The starting design was an antibody Fv modeled against TusB, a sulfurtransferase complex subunit from a Gammaproteobacteria bacterium. It sat on an acidic surface formed by a helix and neighboring strands and loops.

Target sequence: MSTLHTISKSPAKGLLSSCAPLLKQGDALMLLEDGVYYSYQNELDDLLAKGFEVYCLSEDLLARGPADKNLAESKLLDYEGFVDLCCEHDKLVNWF

Starting design: VH: DVQLQESGPGLVKPSQSLSLTCTVTGYSITSASYWNWIRQFPGNELEWMGYINYDGDTSYNPSLKSRISITRDTSKNQFFLQLNPVTTEDTATYYCARSLTPRSRFRYWGQGTLVTVSA VL: DIKMTQSPSLMSASPGEKVTMTCSASSSVKRLYWYQQKPRSSPKPWIYLASKLASGVPARFSGSGSGTSYSLTISSMEAEDAATYYCQQSTSLPATFGAGTKLEIK

Numbering is sequential along each chain; antibody residues are marked VH or VL, and all others are the target's. CDR-H3 presented arginines to Glu53, Asp78, Glu80, Asp84 and Glu88, CDR-H1 and CDR-H2 lay against Leu76 to Asp78, and VL touched Cys87 and Glu88. All structures and binding outcomes here were computed, not measured. Each step was compared with the reference, the best design up to that point.

The first step put valine in place of VH Tyr34, glycine in place of VH Arg105 and glutamate in place of VL Tyr33, and predicted binding was far weaker. These residues had bonded to the Leu76 backbone, Asp84 and Glu88, respectively. No reliable pose emerged, though a new carboxylate near Glu88 may have been repelled.

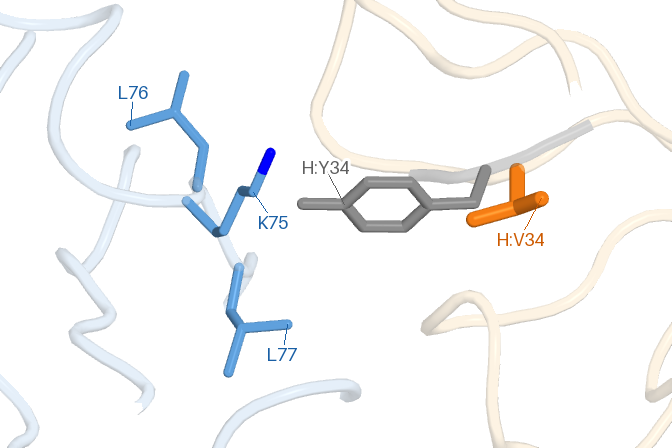
Valine in place of VH Tyr34 near Lys75, Leu76 and Leu77, with the old side chain gray, the new one orange and target residues blue. These views use one predicted model apiece and draw its polar contacts as dashes; the text follows the consensus of the predictions, so the two can differ.

With arginine in place of VH Tyr34, threonine in place of VL Tyr48 and phenylalanine in place of VL Leu49, the design was predicted to bind better and became the reference. VL Phe49 kept the leucine's packing on Cys87 and Glu88 and also reached Asp84, while VH Thr101 gained a hydrogen bond to Glu88. The other two new residues made no lasting contact, and the Leu76 bond from VH Tyr34 was gone. Broader aromatic packing may have helped, but no swap was isolated.

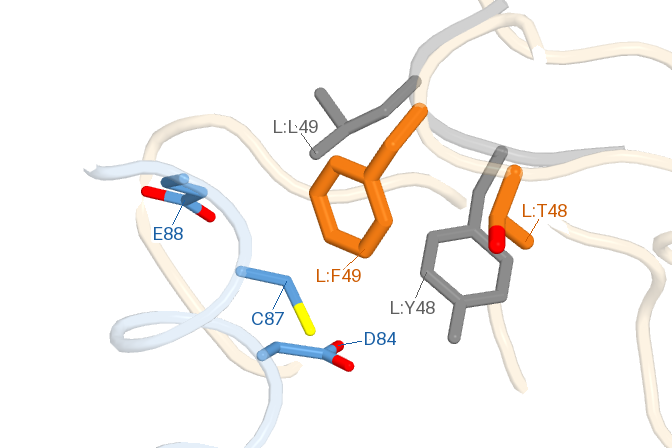
Phenylalanine in place of VL Leu49 and threonine in place of VL Tyr48 near Asp84, Cys87 and Glu88, with the old binder overlaid on the new pose.

Leucine in place of VH Arg107 was strongly disfavored by the calculation. A salt bridge to Glu80 gave way to a glancing contact, suggesting that this position needed a positive charge facing the acidic helix.

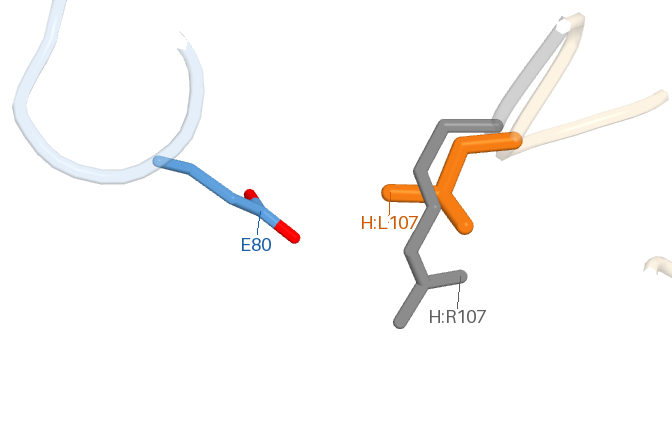
Leucine in place of VH Arg107, beside Glu80.

Tyrosine in place of VH Ser33, arginine in place of VH Tyr108 and lysine in place of VL Arg31 together underperformed by a wide margin in silico. VH Tyr33 made new contacts with Leu77, Asp78 and Gly81, and VH Arg108 paired with Glu80. However, the pose shifted, VL Lys31 lacked the arginine's salt bridge to Asp90, and hydrogen bonds from VH Tyr27 to Asp78 and VH Tyr54 to Leu76 were lost. The new contacts apparently did not compensate.

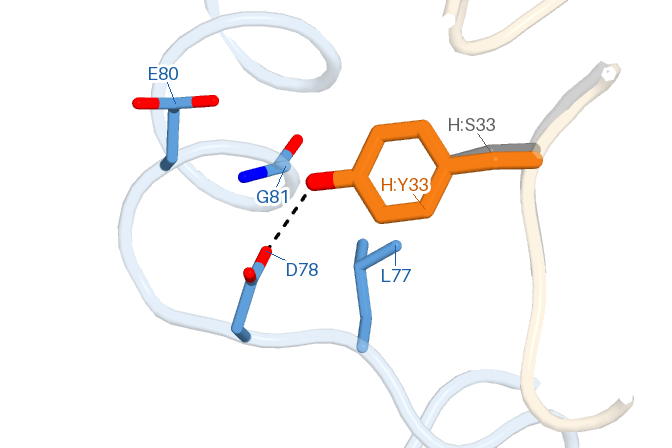
Tyrosine in place of VH Ser33 near Leu77, Asp78 and Gly81, with the old binder overlaid on the new pose.

The next step placed asparagine in place of VH Tyr27, aspartate in place of VH Ser31 and arginine in place of VH Tyr54, and was predicted to bind much worse. The original residues had hydrogen-bonded to Asp78, Ser58 and Leu76, respectively. The variant could not be positioned reliably, leaving the cause unresolved.

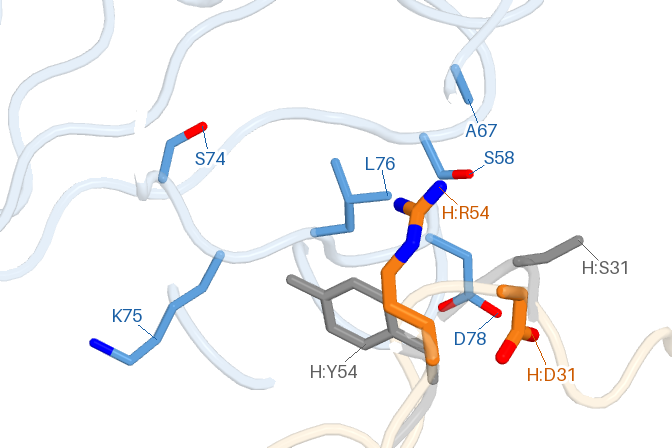
Arginine in place of VH Tyr54 and aspartate in place of VH Ser31 near Ser58, Leu76 and Asp78, overlaid on the earlier pose.

Predicted binding fell sharply with phenylalanine in place of VH Tyr108. Removing only the hydroxyl eliminated both the hydrogen bond and the packing with Glu80, which suggests that the bond held the ring against the target.

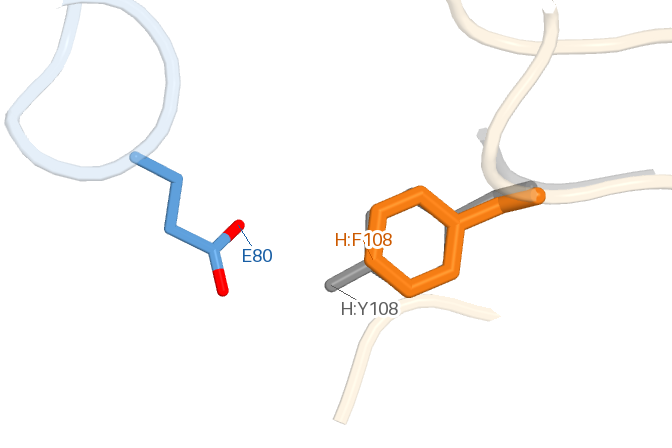
Phenylalanine in place of VH Tyr108, beside Glu80.

Leucine in place of VH Arg105 was favored by the calculation and was carried into the reference. The leucine only grazed Asp84, but VH Arg107 moved from Glu80 to take over that salt bridge, and VL Lys52 settled against Cys87. One arginine at Asp84 seemed sufficient, and removing the other may have eased crowding of like charges in CDR-H3.

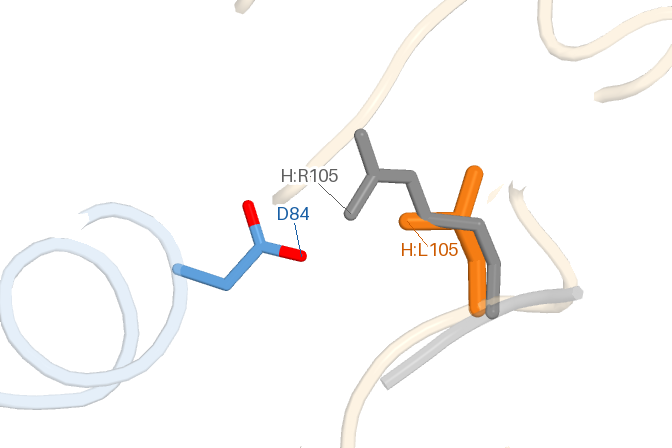
Leucine in place of VH Arg105, beside Asp84.

With asparagine in place of VH Tyr108, the design was predicted to bind far worse. Asparagine can donate a hydrogen bond but was probably too short to reach Glu80, and it made no lasting contact. VH Thr101 also lost its packing on Asp84 and Leu85.

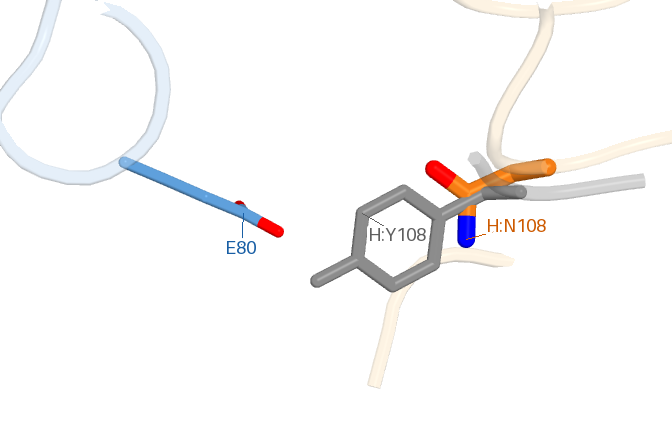
Asparagine in place of VH Tyr108, beside Glu80.

Asparagine in place of VH Arg98 greatly weakened predicted binding. The arginine had formed a salt bridge with Asp78, and the variant had no dependable pose. That charge pair probably helped to anchor the antibody.

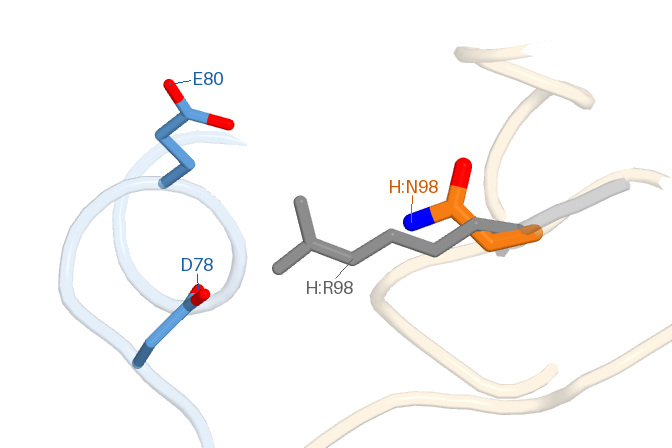
Asparagine in place of VH Arg98, near Asp78 and Glu80.

The calculation heavily disfavored arginine in place of VH Tyr54, serine in place of VH Arg98 and glycine in place of VH Pro102. The replaced side chains had engaged Leu76, Asp78 and Tyr55, respectively, and again no pose was reliable. Losing VH Arg98 could have sufficed, so the step said little about the other two swaps.

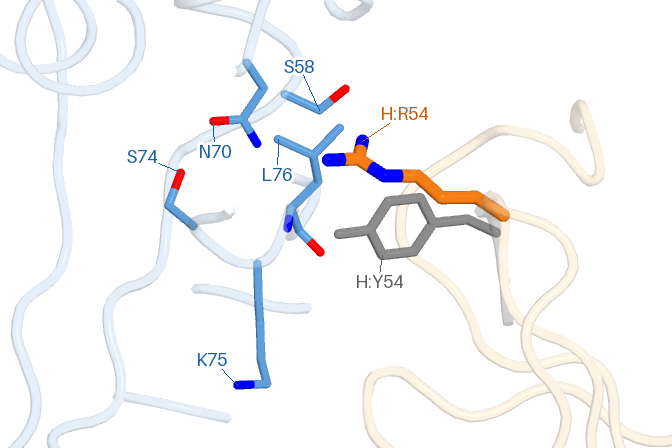
Arginine in place of VH Tyr54 near Ser74, Lys75 and Leu76, overlaid on the earlier pose.

Proline in place of VH Arg103 underperformed badly in silico. The salt bridge to Glu53 disappeared with nothing to replace it. Proline may also have distorted the loop, so charge and backbone effects could not be separated.

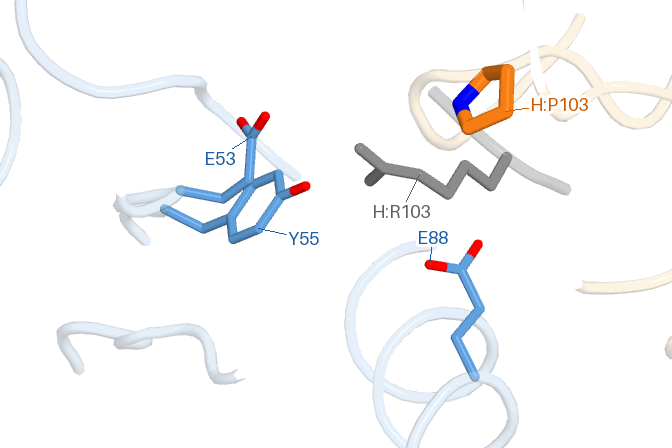
Proline in place of VH Arg103, near Glu53, Tyr55 and Glu88.

Predicted binding was weaker with proline in place of VH Tyr54. The tyrosine had packed against Leu76 and hydrogen-bonded to its backbone, whereas proline only brushed Glu73 and Ser74. The smaller drop suggested a supporting role for this contact.

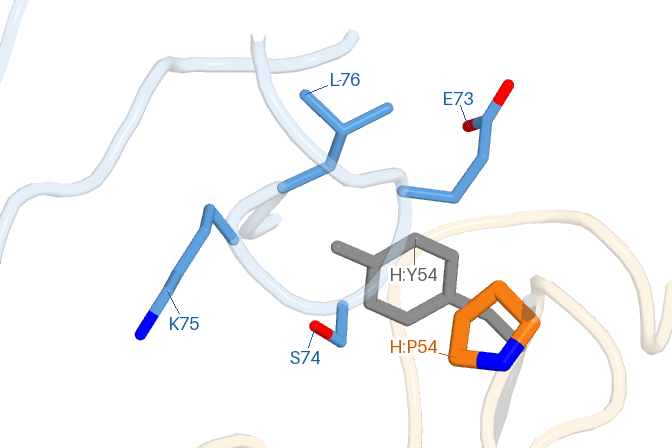
Proline in place of VH Tyr54, near Glu73, Ser74 and Leu76.

Phenylalanine in place of VH Tyr108, now on the reference carrying VH Leu105, was again predicted to bind much worse. The ring scarcely met Glu80, and a salt bridge from VH Arg98 to that residue apparently could not substitute for the hydroxyl.

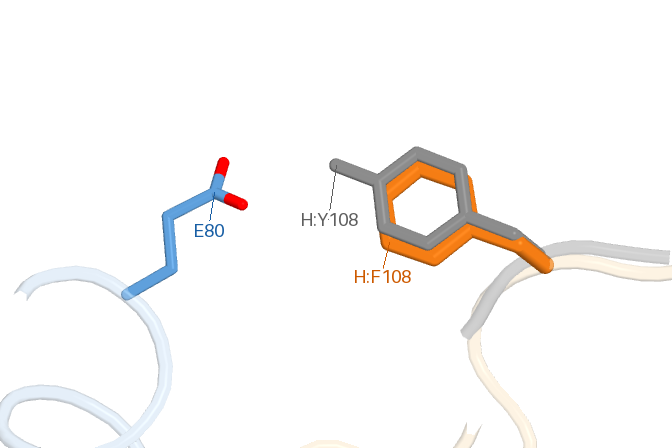
Phenylalanine in place of VH Tyr108, shown with Glu80.

Aspartate in place of VH Ser31, isoleucine in place of VH Thr101 and glutamine in place of VH Ser104 gave far weaker predicted binding. The serines had touched Ser58 and Asp84, and the threonine had nestled among Leu77, Gly81, Asp84 and Leu85 while hydrogen-bonding to Glu88. Larger side chains may not have fitted, but there was no trustworthy pose to confirm this.

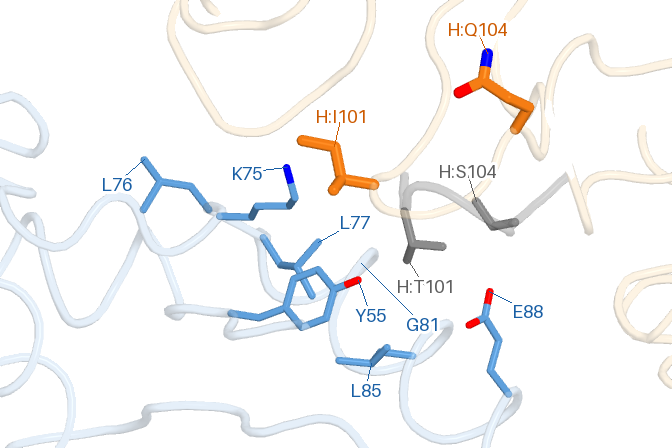
Isoleucine in place of VH Thr101 and glutamine in place of VH Ser104, near Leu77, Gly81, Leu85 and Glu88.

A variant with phenylalanine in place of both VH Tyr27 and VH Ser104, and leucine in place of VL Lys52, was strongly disfavored by the calculation. VH Phe27 still packed on Asp78 but could not hydrogen-bond to it, and VH Phe104 lost touch with Asp84. VL Leu52 retained the Cys87 contact. Either VH swap, or the lost lysine charge, could have contributed.

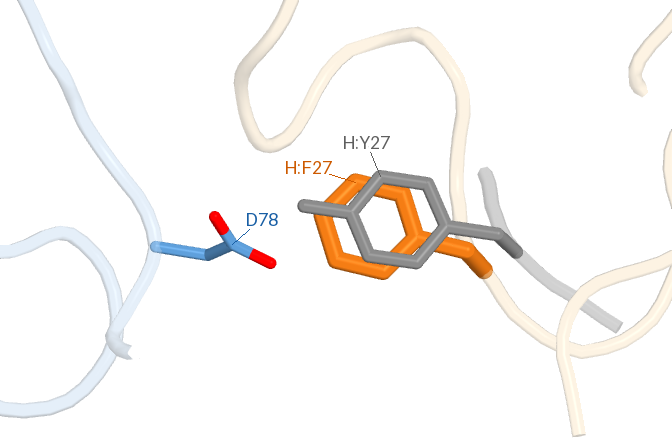
Phenylalanine in place of VH Tyr27, beside Asp78.

Histidine in place of VH Thr101 was predicted to bind worse. It preserved the Glu88 hydrogen bond and the packing on Asp84 and Leu85, but lost Leu77 and Gly81. The compact threonine seemed to fit this hollow better.

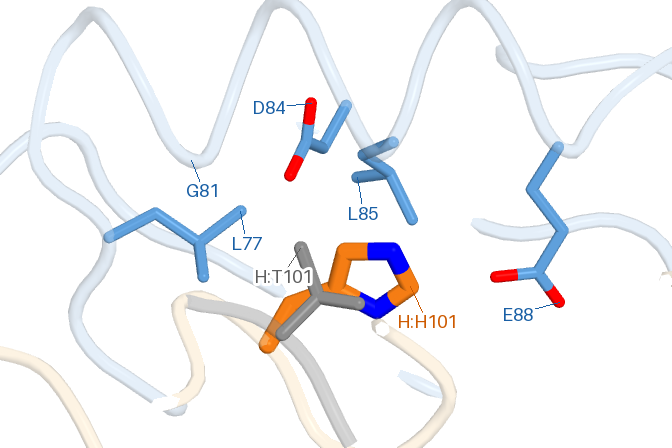
Histidine in place of VH Thr101, among Leu77, Gly81, Asp84, Leu85 and Glu88.

With phenylalanine in place of VH Leu100, predicted binding dropped steeply. The ring kept the Glu80 and Gly81 contacts and added Asp78, but VH Thr101 lost Gly81 and Asp84, and VH Ser31 lost Ser58. The extra bulk probably displaced neighboring contacts.

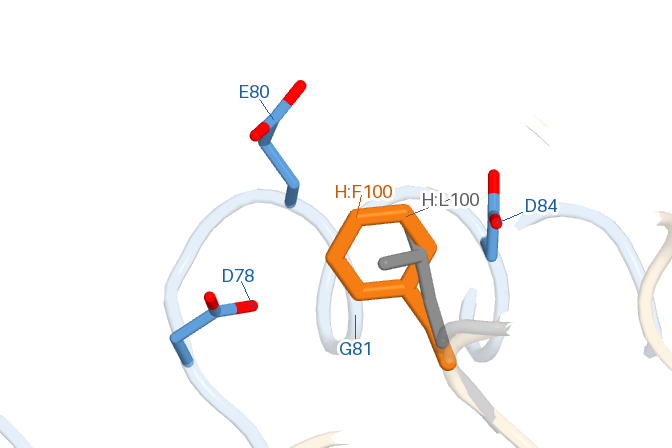
Phenylalanine in place of VH Leu100, near Asp78, Glu80, Gly81 and Asp84.

The best design overall carried VH Arg34, VH Leu105, VL Thr48 and VL Phe49. It had a confidently modeled interface and was predicted to bind far better than the start.

Final design: VH: DVQLQESGPGLVKPSQSLSLTCTVTGYSITSASRWNWIRQFPGNELEWMGYINYDGDTSYNPSLKSRISITRDTSKNQFFLQLNPVTTEDTATYYCARSLTPRSLFRYWGQGTLVTVSA VL: DIKMTQSPSLMSASPGEKVTMTCSASSSVKRLYWYQQKPRSSPKPWITFASKLASGVPARFSGSGSGTSYSLTISSMEAEDAATYYCQQSTSLPATFGAGTKLEIK

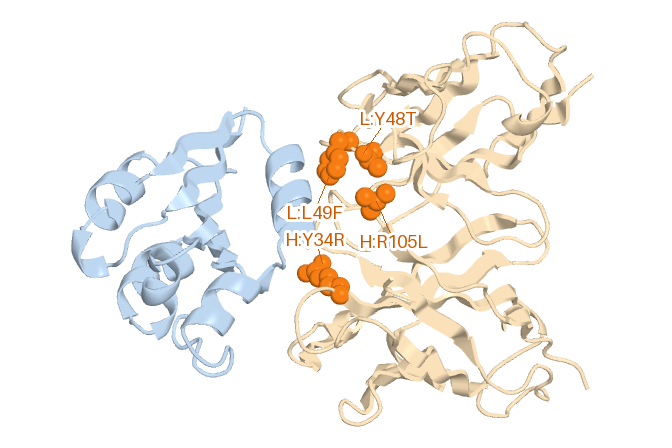
The whole final complex, with the target pale blue, the binder pale orange and side chains that differ from the start as orange spheres.

For this target, the predictions favored well-placed positive charges: VH Arg98 at Asp78, VH Arg103 at Glu53 and VH Arg107 at Asp84, with leucine preferred to a further arginine at VH position 105. They favored tyrosines whose hydroxyls reach an acceptor, most clearly VH Tyr108 at Glu80, then VH Tyr54 at Leu76 and, less certainly, VH Tyr27 at Asp78. Modest side chains suited VH positions 100 and 101, which lie against the helix around Gly81. VL Phe49 over Asp84, Cys87 and Glu88 was favored only as part of a combined step. The calculations argued against removing the anchoring arginines or hydroxyls, enlarging the central CDR-H3 residues and placing proline at VH position 54 or 103. Added acidic residues also appeared only in disfavored designs, although never as single swaps.